Minibinder variants against ACR (COG1399) from Prevotellaceae

A tryptophan in a helix near the C-terminal end of the target was the landmark of this site, with side chains from two helices of the starting binder gathered around it. The target was ACR (COG1399) from Prevotellaceae, possibly a single domain of that protein, and the binder was a 79-residue minibinder. Nothing here was measured: the structures were computed, and every statement about binding was inferred from them.

Target sequence: MRDLKPFKIDLKALTDQVATYEFKLDDAYFEAIEAPDIQKGNLSVALSIRRIAGSFELSFHIQGFVIVTCDLCLDEMQQPIDTENKLMAKFGEEYSDDDDLIVVPEREGVLDISWFIYEFIDLSVPIKHVHAPGKCNAEMTKKLQELSATRSSLEDGEEAVNPRWAGLEKLKTIIKD

Starting binder: KSEEILRELIELYEIFKKRGLLNNPEYAYEFLMSHRYARQQPDINPEARKIILKQYRELNRKYKSRIYKWQNEQKELAQ

Predicted complex (target, then binder):
């Protein structure tokens, strides 16, 4: 398994007003954090840490792609990622990470950013992600058209549930029992 | 409309959590997908957005290993 130690930032050891870091993320990163959904990709992370009034401002710029399922053909696709995120950190008595304000125990002074990076990536994936026009897998498209015709006949008399909310409706039925 | 669905998501998550149903990785995964989608809604009430983000982080951090293992098993079965 790949080592996550580089993502543990010693904030007490920062000597400059601004510190910069670069990370390369590949499938080994996603495996190492045991990512629950996105498990493949190739990305660069630029991190800038700036001291502000006794706190630290962490600015992330994440660029590259991840592998997701195309919403039209259900085959794998490269989803471009280009996102910017900020966190604030300060020293305190006990660790907390509420509302993008992170309190790091003063005695340790170490902030692990590996999970924040994953969350930024995961939350940046568009709601709808599809191949460029004409790039979908033709065989998969044909199978889905066959399944859609069956599903359409089933749903003709009903207002369609947004596919992204279908999971929520399924979960509701579990509770009604 | 969006606000009502998001409130339902928030409440349903807490019910599943209280009943220990989030230990089932399939249910946890369904919530993870729903919370990610909810986080991206443009007209979400700021307070609801905060709760949804907190629940999303809990899913990612407490249930990640089970979801990771289950997800990989599902991918293998689909091959």
């Amino acid at each position: 398994m790949r080592d996550l130690k580089p993502f543990k930032i010693d904030l007490k050891a920062l000597t400059d007003q601004v510190a910069t870091y670069e990370f390369k993320l590949d499938d080994a990163y996603f495996e190492a954090i045991e990512a629950p959904d996105i498990q493949k990709g190739n990305l660069s992370v630029a991190l800038s840490i700036r001291r502000i009034a006794g706190s630290f401002e962490l600015s992330f710029h994440i660029q590259g792609f991840v592998i997701v399922t195309c919403d039209l053909c259900l085959d794998e696709m490269q989803q471009p990622i280009d996102t910017e995120n900020k966190l604030m950190a300060k020293f305190g008595e006990e660790y907390s990470d509420d509302d993008d304000l992170i309190v790091v125990p003063e005695r340790e002074g170490v902030l692990d950013i590996s999970w924040f990076i994953y969350e930024f990536i995961d939350l940046s994936v568009p709601i709808k992600h599809v191949h460029a026009p004409g790039k979908c897998n033709a065989e998969m498209t044909k199978k889905l058209q066959e399944l859609s015709a069956t599903r359409s006949s089933l749903e003709d008399g009903e207002e369609a549930v947004n596919p992204r909310w279908a999971g929520l409706e399924k979960l509701k039925t579990i509770i009604k029992d | 409309k969006s606000e009502e669905i998001l409130r339902e998501l928030i409440e349903l998550y807490e019910i599943f959590k209280k009943r220990g149903l989030l230990n089932n990785p399939e249910y946890a995964y369904e919530f993870l997908m729903s919370h990610r989608y909810a986080r991206q809604q443009p007209d979400i009430n700021p307070e609801a957005r905060k709760i949804i983000l907190k629940q999303y982080r809990e899913l990612n951090r407490k249930y990640k290993s089970r979801i990771y293992k289950w997800q990989n098993e599902q991918k293998e079965l689909a091959q």

Binder helix 1 lay along the target's Trp165, Leu168, Leu171 and Ile175. Helix 2 ran from that patch to the target's Asp37, Asp122 and Leu123, and helix 3 faced an acidic surface around the target's Trp115 and Glu119. Each variant was made from, and compared with, the best design up to that point, called the reference.

L9Y, in helix 1, left predicted binding about the same and was not kept. Leucine and tyrosine both rested against the target's Leu168. The larger ring found no additional partner, and the binder's nearby Leu6 lost contact with the target's Trp165.

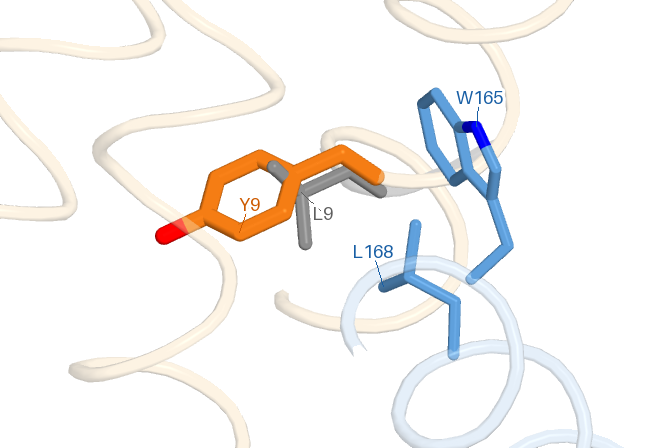
L9Y, with the old side chain in gray, the new one in orange, and target residues Trp165 and Leu168 in blue. These views use one predicted model apiece and draw its polar contacts as dashes; the discussion ignores those that don't recur across predictions.

R36K, in helix 2, was favored by the calculation and became the reference. Lysine made the same salt bridges as arginine, to the target's Asp37 and Asp122, so a positive charge still sat between the two carboxylates. Farther away, the binder's Arg57 and Arg61 gained contact with the target's Phe116 and Trp115, respectively. The slimmer side chain may have let helix 3 settle closer, but the contacts at position 36 did not themselves explain the gain.

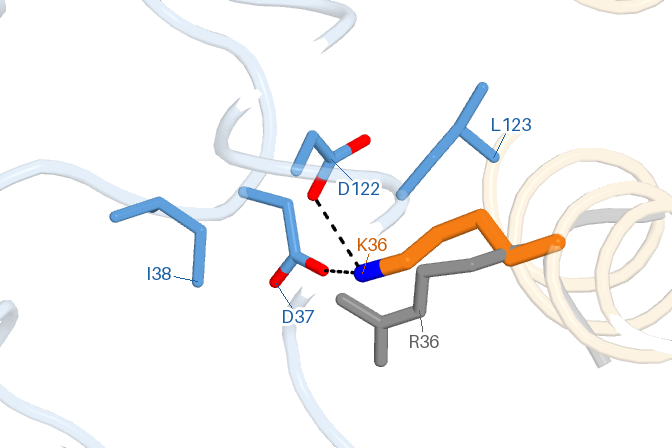
R36K with target residues Asp37, Ile38, Asp122 and Leu123.

The calculation was indifferent to S34L, in helix 2, and serine stayed. Serine had only grazed the target's Trp165, Gly167 and Leu168, whereas leucine pressed against them. A nonpolar side chain suited that surface chemically, yet the added contact brought no evident benefit.

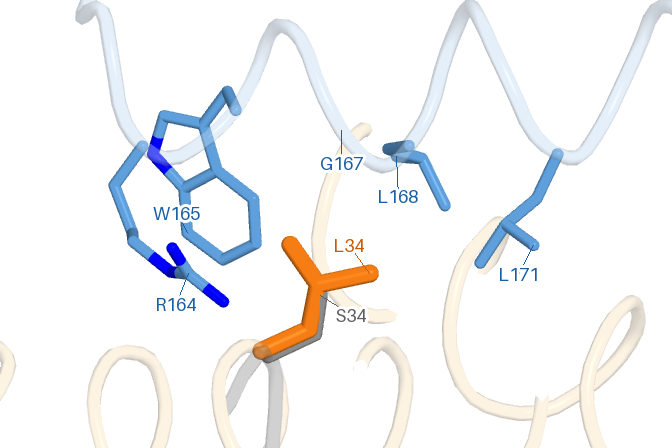
S34L with target residues Arg164, Trp165, Gly167, Leu168 and Leu171.

N60E, in helix 3, was strongly disfavored and was dropped. Asparagine had leaned on the target's Trp115, but with glutamate the binder could not be placed reliably, leaving no new contacts to interpret. A plausible cause was repulsion between the added negative charge and the target's nearby Glu119 and Asp122.

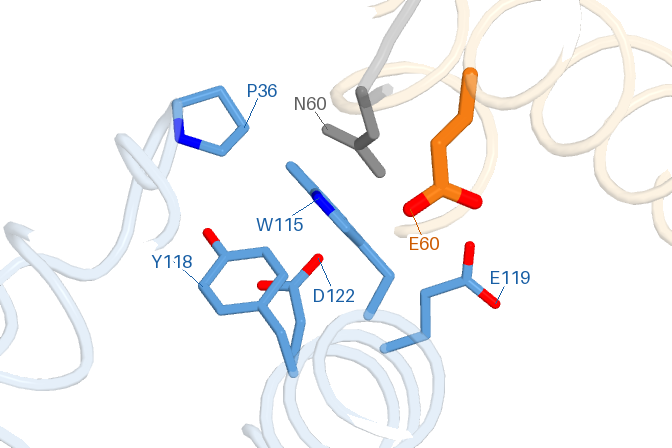
N60E with target residues Trp115, Tyr118, Glu119 and Asp122.

F16N, in helix 1, was predicted to weaken binding, so phenylalanine remained. Its ring had covered the target's Leu171, Ile174 and Ile175, while asparagine scarcely reached the isoleucines. The binder's Leu12 and Tyr27 also lost contact with Leu171. The short polar side chain probably left this hydrophobic patch poorly covered and loosened the packing around it.

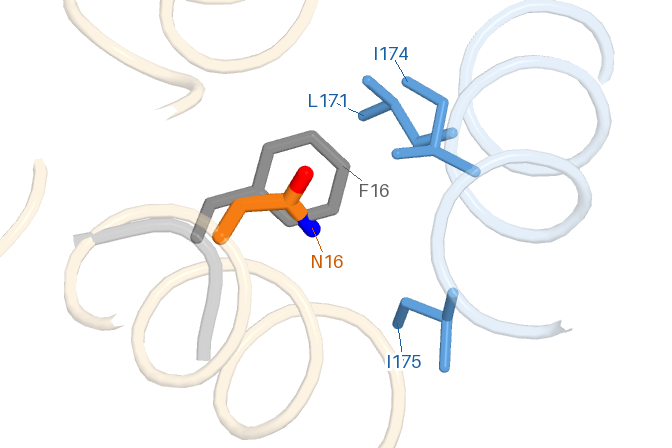
F16N with target residues Leu171, Ile174 and Ile175.

A large loss in predicted binding followed R57I, in helix 3, and the mutation was discarded. Arginine had formed salt bridges with the target's Asp100 and Glu119, hydrogen-bonded to the backbone of its Asp97, and lain against its Phe116. The isoleucine variant gave no trustworthy model of the complex. Being short and uncharged, isoleucine could supply none of those polar interactions, which likely accounted for the loss.

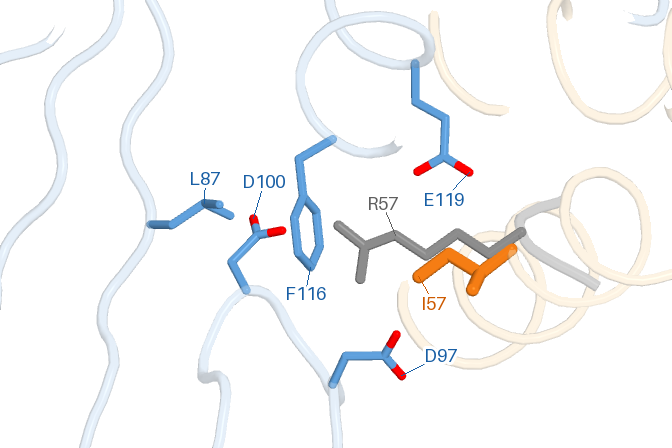
R57I, laid onto the earlier design's pose, with target residues Asp97, Asp100, Phe116 and Glu119.

R39L, in helix 2, was predicted to strengthen binding and was carried forward. Both side chains touched the target's Leu123, but arginine had made no salt bridge there, and leucine was presumably the better match for a nonpolar partner. The binder's Lys36 also gained contact with Leu123 and a hydrogen bond to the backbone of the target's Asp122, while the binder's Arg49 formed a salt bridge with the target's Asp100.

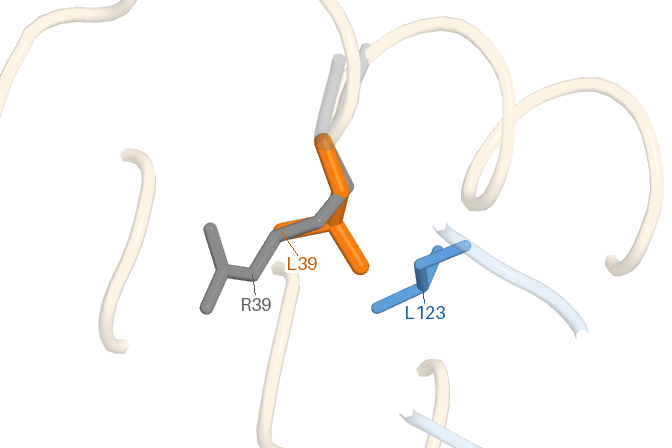
R39L with target residue Leu123.

K50I, in helix 3, made no appreciable difference to the prediction and was set aside. Either side chain lay against the target's Asp99. Lysine had formed no salt bridge with it, which may be why this positive charge was dispensable even beside an acidic loop.

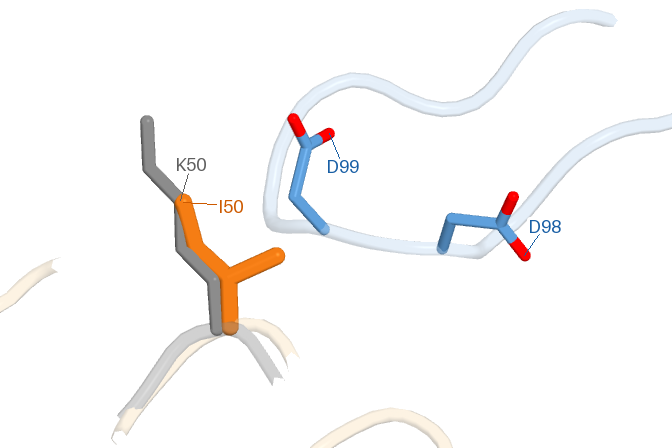
K50I with target residues Asp98 and Asp99.

The calculation heavily disfavored Y56V, in helix 3, and tyrosine was retained. Tyrosine had spanned the target's Glu119 and Leu123 and hydrogen-bonded to its Asp122, whereas valine only brushed Leu123. In helix 2, Lys36 lost the contacts it had gained with R39L, and Tyr29 lost its hydrogen bond to the target's Asp37. New contacts from the binder's Gln40 to the target's Pro126 and Ile127 did not compensate. Valine apparently lacked the reach for this site, although the roles of the ring and the hydroxyl were not separated.

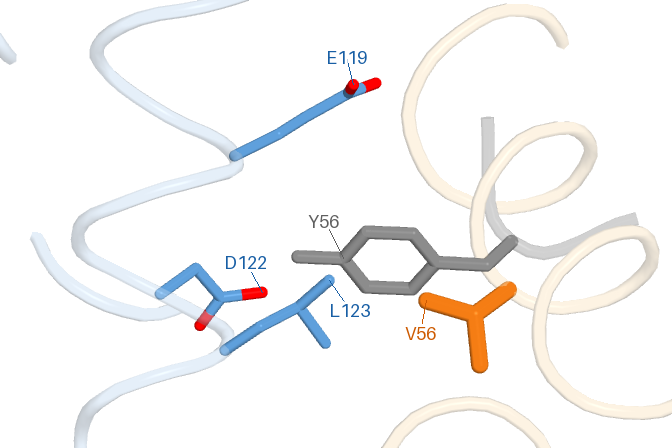
Y56V with target residues Glu119, Asp122 and Leu123.

With I5F, in helix 1, predicted binding improved, and the variant became the reference. Isoleucine had touched only the target's Trp165, while phenylalanine also reached Asn162, Arg164 and Leu168. The binder's Leu12 gained contact with Leu168 as well. The broad aromatic ring seemed to fill the space around the tryptophan better, even though the binder's Tyr37 lost its own contact with that residue.

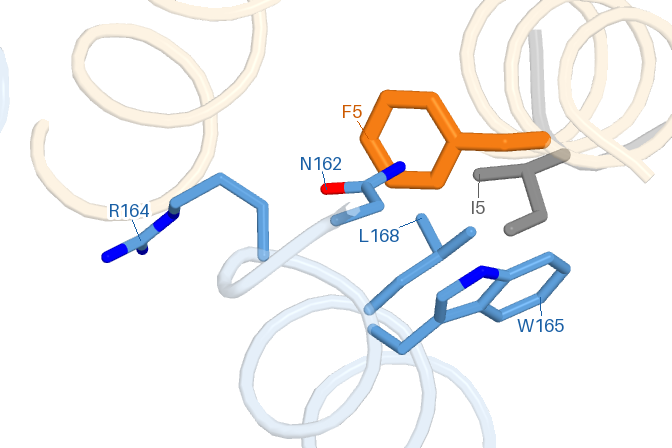
I5F with target residues Asn162, Arg164, Trp165 and Leu168.

R19F, in helix 1, was neither favored nor disfavored, and the reference stood. Arginine had donated a hydrogen bond to the backbone of the target's Ile175, and phenylalanine made no consistent contact. That bond had come and gone among earlier variants, suggesting a peripheral interaction of little weight.

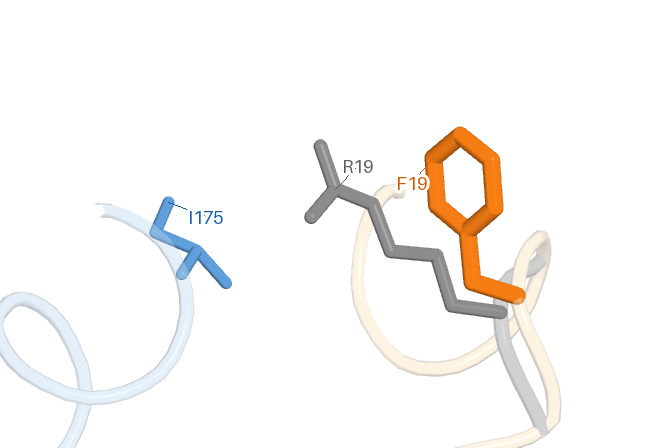
R19F with target residue Ile175.

Predicted binding held steady with Y37M, in helix 2, which was not adopted. Methionine preserved tyrosine's contacts with the target's Ile127 and Arg164 and exchanged those with Asn162 and Pro163 for Trp165. A flexible nonpolar side chain appeared to serve about as well as an aromatic one here.

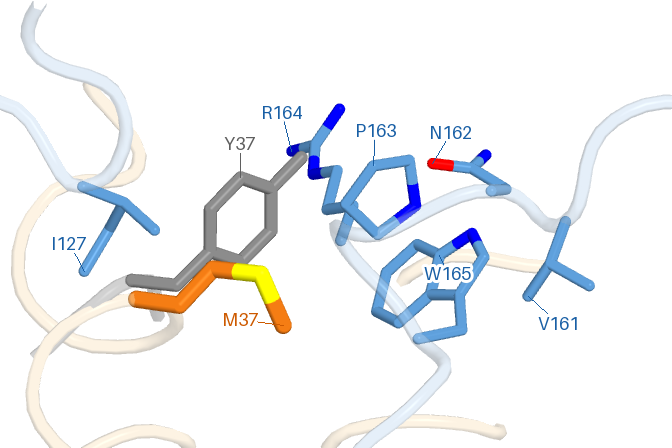
Y37M with target residues Ile127, Asn162, Pro163, Arg164 and Trp165.

N60V, in helix 3, came out level with the reference in the calculation, so asparagine stayed. Valine maintained the contact with the target's Trp115 and added one with its Pro36, while the binder's Tyr29 lost its hold on the target's Asp37. This tolerance suggested that N60E had suffered from glutamate's charge or length more than from the removal of asparagine.

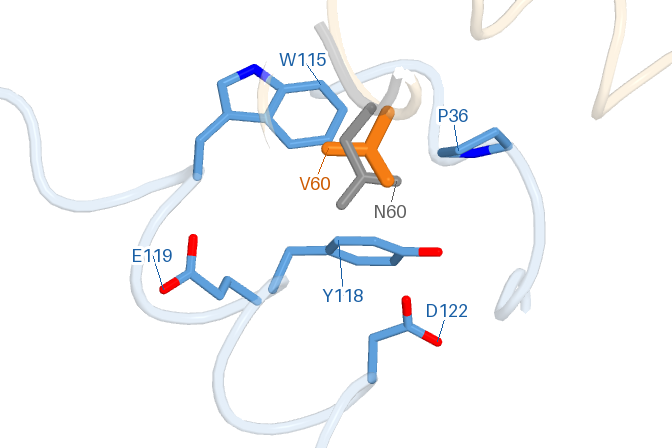
N60V with target residues Pro36, Trp115, Tyr118, Glu119 and Asp122.

F16Y, in helix 1, had little computed effect and was not carried forward. Tyrosine still covered the target's Leu171 and Ile175, and it traded the Ile174 contact for a hydrogen bond to the Leu171 backbone. Taken with F16N, this implied that the bulky ring mattered and that an added hydroxyl was merely tolerated.

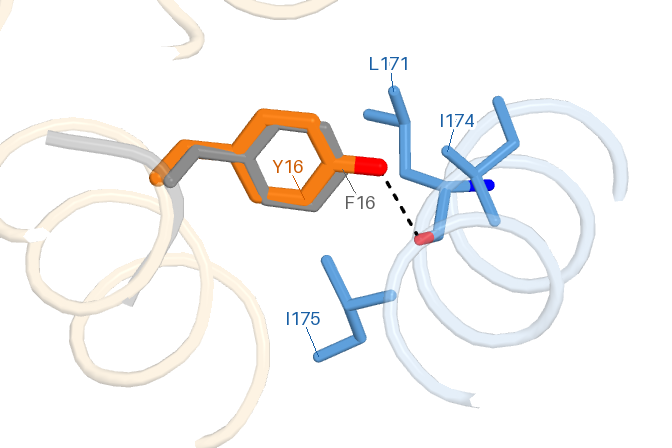
F16Y with target residues Leu171, Ile174 and Ile175.

E8I, in helix 1, was neutral in the prediction, and glutamate remained. Glutamate had touched the target's Trp165 and formed a salt bridge with its Lys172, but it also sat near the like charge of its Glu169. Isoleucine removed both the attraction and the repulsion and rested on Trp165 and Leu168. These effects may have roughly cancelled.

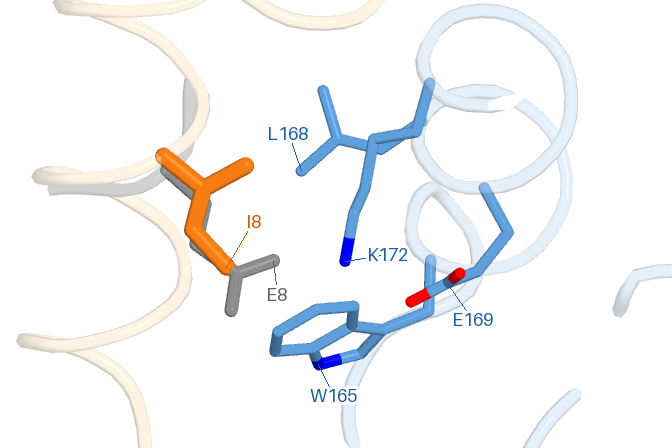
E8I with target residues Trp165, Leu168, Glu169 and Lys172.

The calculation favored K64G, in helix 3, and the mutation was kept. Lysine had hydrogen-bonded to the backbone of the target's Ile33 and lain against its Pro36 and Trp115, whereas glycine made only glancing contact with the target's Glu34 and Pro36. Elsewhere, binder Asn60 reached target Tyr118, binder Ser65 settled against target Glu34, and binder Arg49 gained a salt bridge with target Asp99, while a few contacts from helices 1 and 2 disappeared. Removing the long side chain may have let helix 3 seat more closely. That reading was tentative, since glycine gave up direct contacts and usually destabilizes a helix.

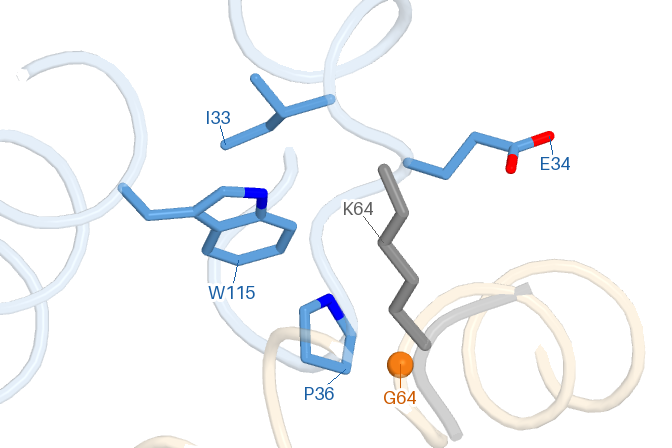
K64G with target residues Ile33, Glu34, Pro36 and Trp115.

The best design overall carried I5F/R36K/R39L/K64G. It was strongly favored over the starting binder by the calculation, and its interface was predicted with confidence.

Final binder: KSEEFLRELIELYEIFKKRGLLNNPEYAYEFLMSHKYALQQPDINPEARKIILKQYRELNRKYGSRIYKWQNEQKELAQ

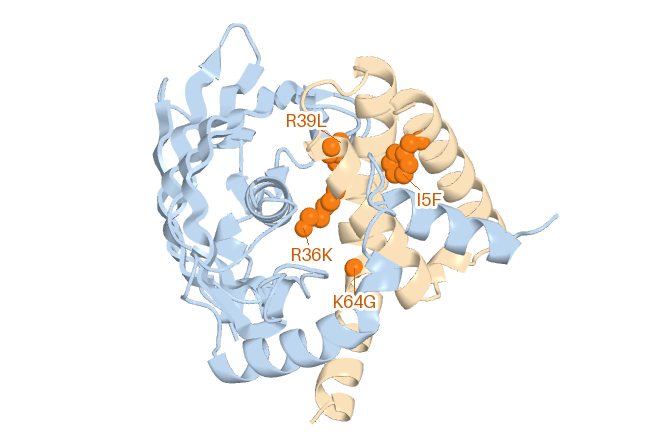
The whole final complex, with the target in pale blue, the binder in pale orange, and the side chains that differ from the start as orange spheres.

The predictions favored a binder that covered the target's hydrophobic C-terminal helix with aromatic rings: phenylalanine at binder position 5 beside Trp165, and phenylalanine or tyrosine at position 16 over Leu171 and Ile175. In the middle of the site, they preferred lysine at position 36 between the target's Asp37 and Asp122, leucine at 39 against its Leu123, and tyrosine at 56 reaching both Leu123 and Asp122. Farther along helix 3, they favored arginine at 57 for the target's Asp100 and Glu119, a compact uncharged residue such as asparagine or valine at 60, and glycine over lysine at 64.

Binder positions 8, 9, 19, 34, 37 and 50 each accepted the one substitution tried without predicted gain, so added hydrophobicity alone was not enough. The changes to avoid, according to the predictions, were a negative charge at 60, loss of the arginine at 57, and a small side chain in place of the ring at 16 or 56.